Side-chain replacements in a nanobody against a Clostridiales isoleucine–tRNA ligase

A methionine on a helix marks this site on isoleucine–tRNA ligase from a Clostridiales bacterium. The binder, a nanobody, meets that helix and a neighbouring strand mainly through CDR2 and CDR3. All structures, and every gain or loss described, are computed estimates rather than measurements.

Target sequence: MKLAVDGEILDVVKDYVLITISAKEGFTVAMENNLFVILETTLTQELLDEGYAREFISKVQQMRKNNGYEMMDRIKIFYDGDDEIAKAVNIYMDYIMKETLADALERTGDDSFEKQDLNGHDTGMKLEKL

Starting nanobody: EVQLVESGGGLVEAGGSLRLSCVASGLIDDLNLMAWFRQVPGQEREFVSHINVKYDTTYYADSVKGRFTISRDNAKNAMYLQMNELKPDDTAVYYCAAKDPGYVQSPKAEYYDFWGQGTQVTVSS

This is the structural model for those sequences.
């Protein structure tokens, strides 16, 4: 097998090398039966942020039900999330507030908040009925 | 206390552009959310756009998405609203608003503590 590296050609025998395959950022490598498949799997930041927003909405809706809130109750949402969650919440604020009947979102920290998992991001959450 | 002064309003033909400015002064170190609202006489103030200074994330009312762009210049303590493709329905007094502490996010006017005096934008057909 001949391999060109930095303008040099190498004659490589399979048994003498550890072959490490890694994807360039924005691509994924899959290997099966000595076949390599390279896929462009870059999720746009917009899609990632939308996913966080949908999870946020889902958890708030569960908390509304668990707290016995009425269907049309307006709320204020408090959350203790990391910067990635906070960015998504800022971008999708209208969507979140419309879907949850929230008048405001406040990022704050409190160990007493109910712990939620938002697509792998631990987030404390609390609702206040208005 | 924070003081906000708007400028850049005026008369423009439909389809035209204007750029509004809001300069903040006073105890501004903790501002984290700044917004534009607009008001037609006899109506309540309508949310237009806000920018979170910490994350540089922006949010727009549906009526202005794609036409208006909010931005900030931290060195000048200024916020801007670039208004393109203006329509007669955009005619209003435009207000700059700010919230301190800035971690609260809301399109509702009641959550903003500081307000400018407003600048008139008139769009003729």
């Amino acid at each position: 097998m001949k391999l060109a590296v930095d303008g040099e050609i190498l004659d490589v025998v399979k048994d003498y090398v550890l072959i490490t395959i890694s994807a360039k950022e924005g691509f994924t490598v899959a290997m099966e039966n000595n076949l390599f498949v390279i896929l462009e799997t870059t999720l746009t930041q917009e899609l990632l942020d939308e996913g966080y927003a949908r999870e946020f909405i889902s958890k708030v809706q569960q908390m509304r039900k668990n707290n016995g809130y009425e269907m049309m109750d307006r709320i204020k949402i408090f959350y203790d999330g990391d910067d990635e969650i906070a960015k998504a919440v800022n971008i999708y604020m209208d969507y979140i507030m419309k879907e949850t009947l929230a008048d405001a979102l406040e990022r704050t920290g409190d160990d007493s908040f109910e712990k939620q998992d938002l697509n792998g991001h631990d987030t404390g959450m609390k609702l206040e009925k208005l | 206390e924070v003081q906000l002064v708007e400028s850049g309003g005026g008369l423009v033909e439909a389809g035209g552009s204007l750029r509004l400015s809001c300069v903040a002064s006073g105890l501004i170190d903790d501002l984290n959310l700044m917004a534009w609202f607009r008001q037609v006489p006899g109506q309540e103030r309508e949310f237009v756009s806000h920018i979170n200074v910490k994350y540089d994330t922006t949010y727009y009312a549906d009526s202005v998405k794609g036409r208006f762009t909010i931005s900030r210049d931290n060195a000048k303590n200024a916020m801007y609203l670039q208004m393109n493709e203006l329509k007669p329905d955009d005619t209003a007094v435009y207000y700059c608003a700010a919230k301190d502490p800035g971690y609260v996010q809301s399109p509702k006017a009641e959550y903003y503590d500081f307000w400018g005096q407003g600048t008139q934008v008139t769009v003729s057909s």

Numbering is sequential along each chain and follows no antibody scheme. Target residues are labelled as such, and all others belong to the binder. Each variant is built on and compared with the current lead, initially the starting nanobody.

Variant 1. In K54H+Y59K+Y111L, the original K54 lies near the like-charged target R107, Y59 contacts target M93 and hydrogen-bonds to target D94, and Y111 rests on target D103 and A104. Binding is expected to decrease, so the current lead stands. No reliable placement emerges for the variant. Losing both tyrosine rings may remove useful contact surface, although the replacements cannot be judged separately.

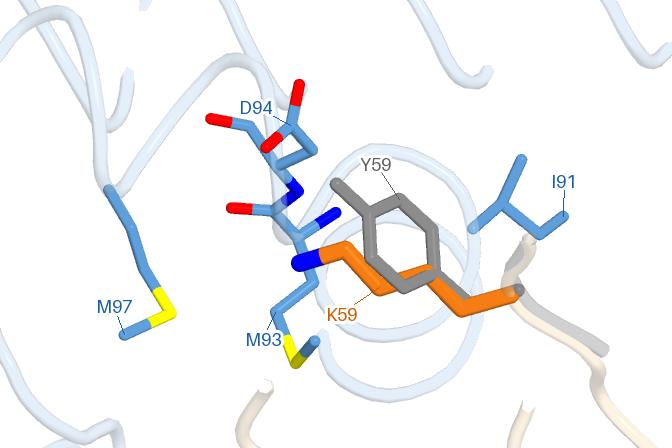
Y59K overlaid on the earlier pose near target M93 and D94, with the old side chain gray, the new one orange and target residues blue. In every panel, a dashed line is a polar contact in that particular model; the description keeps to bonds found in a majority of the models.

Variant 2. H50I+N52Y+Y55K alters CDR2, where H50 touches target M93, N52 touches target N90, and Y55 lies against target A86 and N90 while hydrogen-bonding to target R107. The combination seems to hurt predicted binding and is dropped. Its position on the target is uncertain. Plausibly, lysine brings an unwelcome positive charge toward target R107, or tyrosine is too bulky at 52.

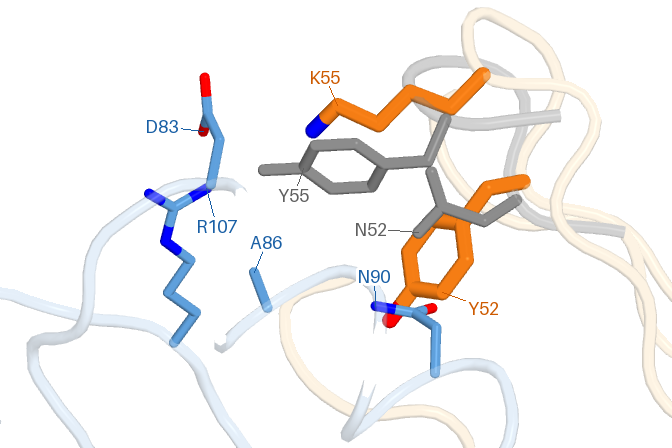
Y55K and N52Y overlaid on the earlier pose, with target A86, N90 and R107.

Variant 3. Y55F+Y103E removes the hydroxyl that Y55 offers target R107 and replaces CDR3 residue Y103, which bonds to the same arginine backbone to backbone. The predicted hold is tighter, and this becomes the current lead. F55 lies against target A86, K87 and N90. E103 keeps the backbone bond and adds a salt bridge to target R107, while N52 loses its contact with target N90. An acid may suit the arginine better than a hydroxyl does, freeing the ring at 55 to settle on the helix, but neither replacement is tested alone.

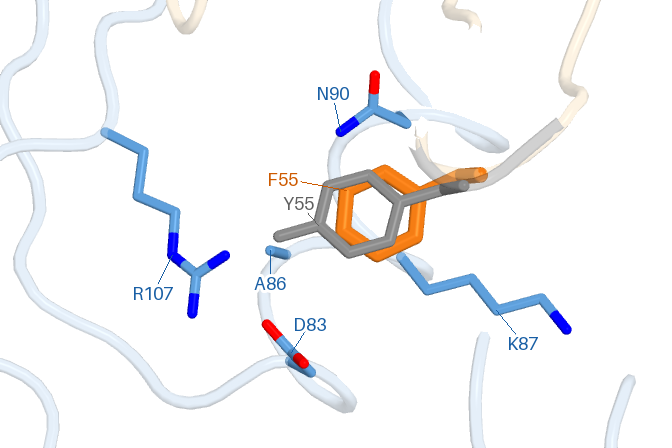
Y55F beside target A86, K87, N90 and R107.

Variant 4. Next is K54Y+Y59F+Q105Y. In the current lead, K54 forms a salt bridge with target D83 but remains near target R107, and Y59 contacts target M93 and D94. Q105 touches target M93 and hydrogen-bonds to target N90. This sequence is predicted to bind more tightly, and all three replacements are carried forward. Y54 rests on and hydrogen-bonds to target D83, while F59 touches target D94 without the former hydrogen bond. Y105 covers target M93 and M97 and preserves a backbone bond to target L105. Aromatic rings suit flexible, nonpolar methionines, so this contact and relief of charge repulsion at 54 probably contribute.

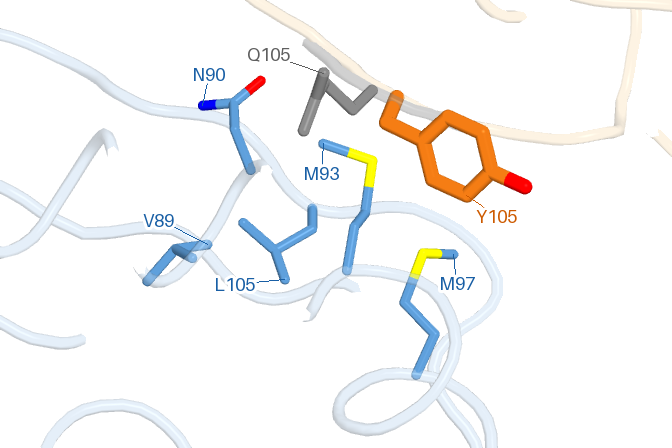
Q105Y beside target N90, M93, M97 and L105.

Variant 5. T57Y+Y105T+S106N replaces T57, which grazes target N90 and I91, and Y105, which covers the methionines. It also replaces S106, which touches target A104 and hydrogen-bonds to the backbone of target D103. The result is a much looser binder by prediction and is set aside. No dependable complex is obtained. Threonine is probably too short to span the methionines, and the larger residues at 57 and 106 may crowd the interface.

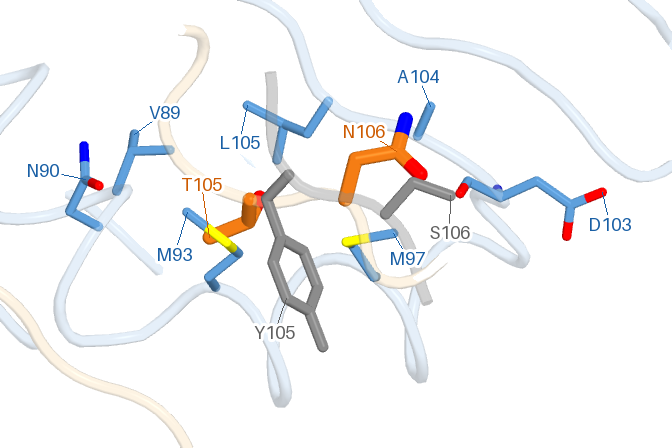
Y105T and S106N overlaid on the earlier pose, with target M93, M97, D103 and A104.

Variant 6. In F55G+V104N+Y105V, the outgoing F55 contacts target D83, A86, K87 and N90, V104 touches target E106, and Y105 lies over target M93 and M97. Binding is expected to fall sharply below that of the current lead. The variant cannot be placed with confidence. Removing both rings likely strips much of the nonpolar contact from the helical face, leaving the effect of N104 unresolved.

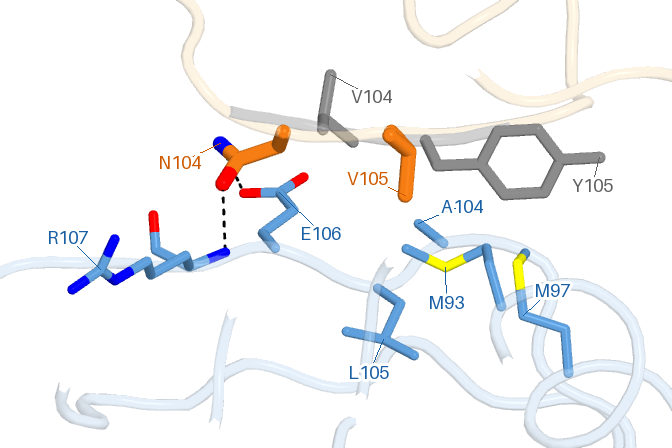
Y105V and V104N near target M93, M97 and E106.

Variant 7. F55Y+F59Y+P107R restores hydroxyls to the rings that contact target A86 and D94, respectively, and replaces a proline that only brushes target M97 and D103. The set seems to hurt predicted binding and is not kept. Y55 regains its hydrogen bond to target R107 but leaves target D83. Y59 bonds to the helix backbone, and binder R107 forms a salt bridge with target D94. Meanwhile, N52 loses the hydrogen bond it makes to target N90 in the current lead. The added polar contacts may not repay that loss and the cost of shedding water.

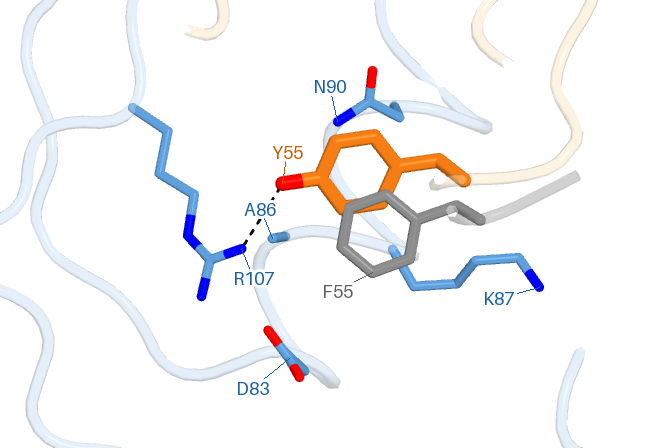
F55Y beside target D83, A86, N90 and R107.

Variant 8. P101G+P107R replaces two CDR3 prolines, of which P101 has no lasting target contact and P107 lightly touches target M97 and D103. The modelled hold is looser, and the current lead is unchanged. G101 makes no steady contact either, while binder R107 again pairs with target D94. T57 gains a hydrogen bond to target N90 as N52 loses one, and E103 regains a salt bridge to target R107. These contacts do not explain the decline, though removing both prolines may leave the loop too flexible.

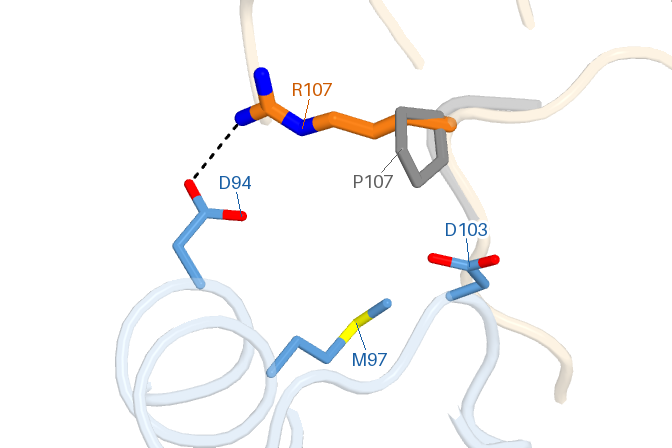
P107R near target D94, M97 and D103.

Variant 9. T57G+F59D+Y105D removes the light contact of T57 with target N90 and I91, the F59 ring beside target D94, and the Y105 ring over the methionines. This sequence is predicted to bind far more loosely and is discarded. Its binding arrangement is unresolved. Aspartate at 59 would likely repel target D94, and at 105 it would put a charge against nonpolar side chains.

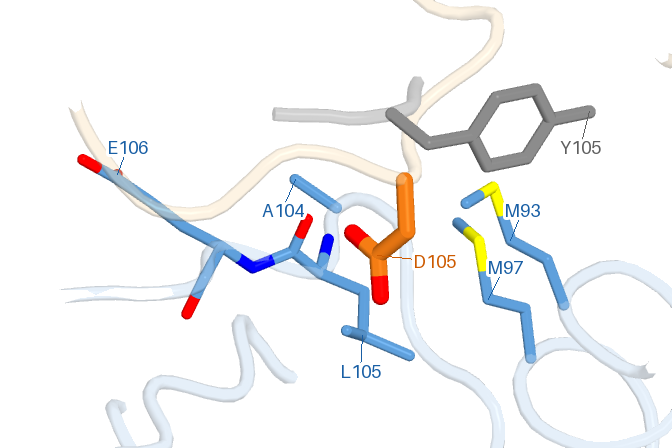
Y105D overlaid on the earlier pose, with target M93, M97 and L105.

Variant 10. F55W+V104Q+P107H enlarges F55, which sits among target D83, A86, K87 and N90, along with V104 beside target E106 and P107 at the edge of target M97 and D103. These replacements yield a much looser predicted binder and are not retained. No trustworthy pose is found. Crowding is a possible cause, since tryptophan may not fit where phenylalanine already lies close to the helix.

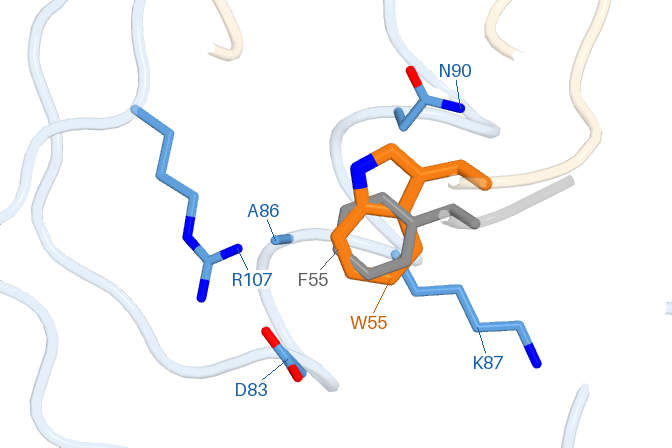
F55W near target D83, A86, K87 and N90.

Variant 11. Y54H+Y111E replaces the tyrosine that hydrogen-bonds to target D83 and the one resting on target K76 and A104. Binding is expected to decrease greatly, so the current lead stays. The variant has no well-defined placement. Histidine may be too short to reproduce the bond at 54. Glutamate at 111 might attract target K76, but it gives up a ring and approaches the acidic target D103.

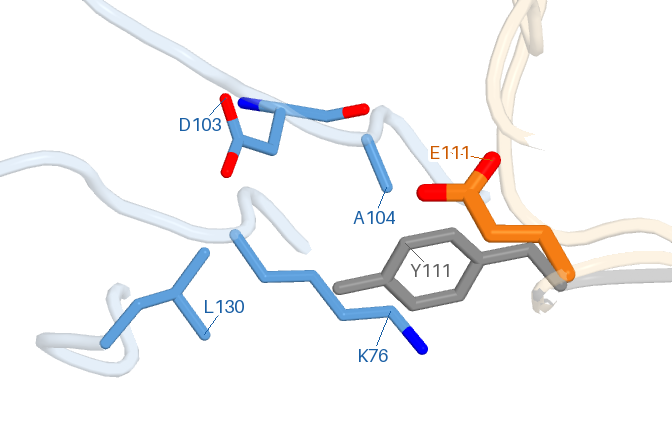
Y111E overlaid on the earlier pose, with target K76, D103 and A104.

Variant 12. N52G+F55Y+F59Y removes the amide that hydrogen-bonds to target N90 and again adds hydroxyls to the rings beside target A86 and D94. The combination seems to hurt predicted binding severely and is dropped. The complex cannot be modelled reliably. Variant 7 keeps a defined pose with the same tyrosines, which suggests a role for N52, although that variant also carries P107R.

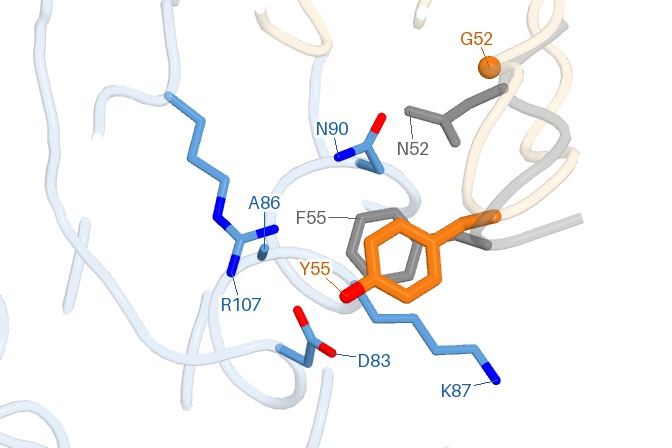
F55Y and N52G overlaid on the earlier pose, with target A86, N90 and R107.

Variant 13. In L33A+K99H+P107R, CDR1 residue L33 has no persistent target contact, K99 grazes target E106, and P107 skims target M97 and D103. The predicted hold is far tighter, making this the current lead. A33 remains out of contact, H99 rests on and hydrogen-bonds to target E106, and binder R107 forms a salt bridge with target D94. Y105 also gains a hydrogen bond to target D94, while H50 leaves target M93. The same salt bridge appears in variants 7 and 8, so it does not ensure a gain. The difference may come from H99 engaging the strand, or from A33 giving nearby loops room.

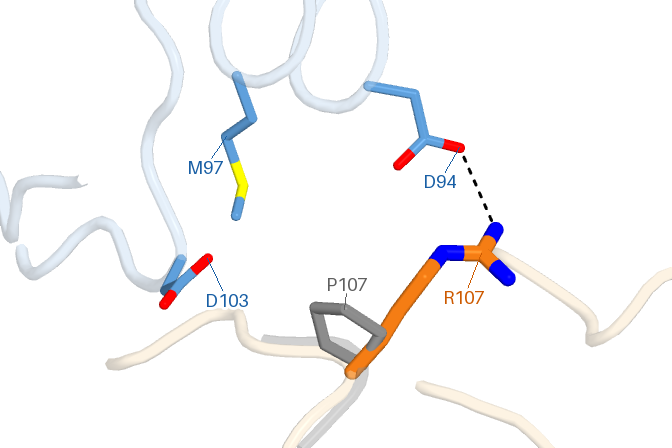
P107R beside target D94, M97 and D103.

Variant 14. G102L+Y111S replaces a glycine in faint contact with target E106 and R107, and the tyrosine covering target K76, D103 and A104. This sequence is modelled to bind much more loosely and is not carried forward. Its position is again uncertain. Serine cannot supply the surface of a ring, and leucine may obstruct the approach of CDR3 to the strand.

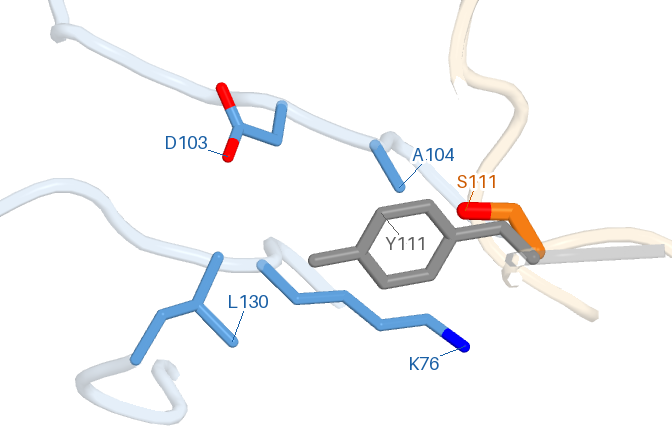
Y111S overlaid on the earlier pose, with target K76, D103 and A104.

Variant 15. T57H+E103H changes the threonine against target N90 and I91 and the glutamate whose backbone bonds to target R107. The pair yields a far looser predicted binder, leaving the current lead in place. H57 keeps its neighbours and hydrogen-bonds to target N90, while H103 touches target R107 without the backbone bond. N52 loses its hydrogen bond to target N90, F55 leaves target D83, and F59 shifts from target D94 to N90. The larger residue at 57 may displace CDR2 while the strand pairing weakens.

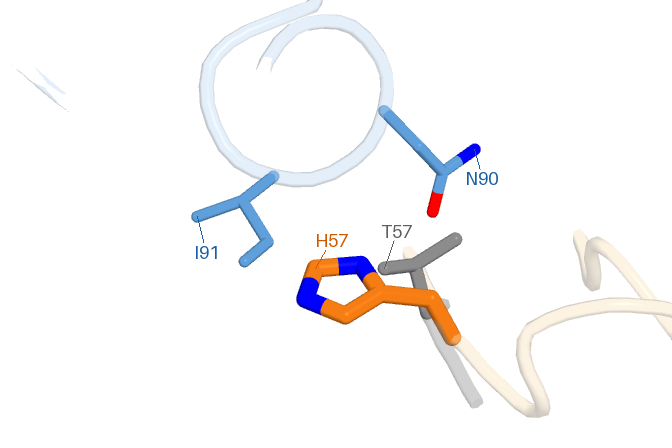
T57H beside target N90 and I91.

Variant 16. T57A+H99I+Y111W replaces T57 against target N90 and I91, H99 bonded to target E106, and Y111 on target K76, D103 and A104. Binding is expected to drop steeply, and the variant is set aside. A57 retains only target N90, and I99 makes no stable contact. W111 reaches target L130 but leaves target D103. F55 loses target D83, while E103 gains contact with target R107. Isoleucine cannot hydrogen-bond to the glutamate, a likely cost alongside the reduced contact at 57.

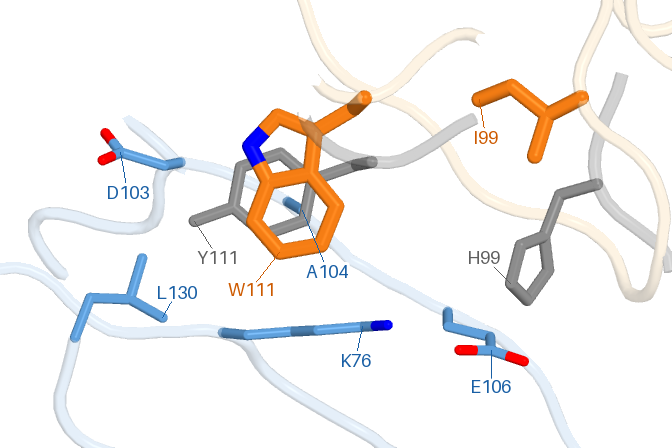
Y111W and H99I near target K76, D103, E106 and L130.

The best design overall is variant 13, which carries L33A+K54Y+Y55F+Y59F+K99H+Y103E+Q105Y+P107R. It has a confidently modelled interface and is predicted to bind far better than the starting nanobody.

Final nanobody: EVQLVESGGGLVEAGGSLRLSCVASGLIDDLNAMAWFRQVPGQEREFVSHINVYFDTTFYADSVKGRFTISRDNAKNAMYLQMNELKPDDTAVYYCAAHDPGEVYSRKAEYYDFWGQGTQVTVSS

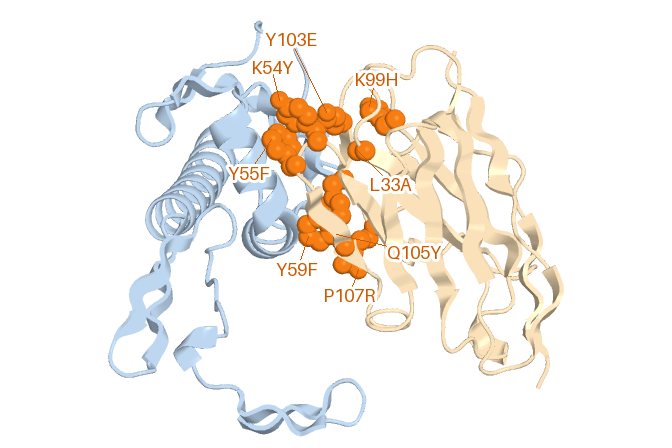
The final complex, with the target pale blue, the binder pale orange and side chains that differ from the start as orange spheres.

Because the replacements come in groups, preferences at single positions remain inferences. On the helical face, the predictions favor aromatic side chains: Y54 at target D83, F55 over target A86, K87 and N90, F59 at target M93 and D94, and Y105 across target M93 and M97. Compact polar residues, N52 and T57, suit the area around target N90. Binder R107 supplies a positive partner for target D94, though it is not sufficient by itself.

Along the strand and adjoining loop, the predictions favor backbone bonds from E103 and Y105 to target R107 and L105, and a hydrogen-bonding side chain such as H99 at target E106. S106 and K108 engage target D103, and Y111 covers target K76 and A104. The predictions disfavor combinations that put small or charged residues in place of the interface rings, use tryptophan at 55 or 111, add bulk at 52, 57 or 102, or disturb the backbone pairing.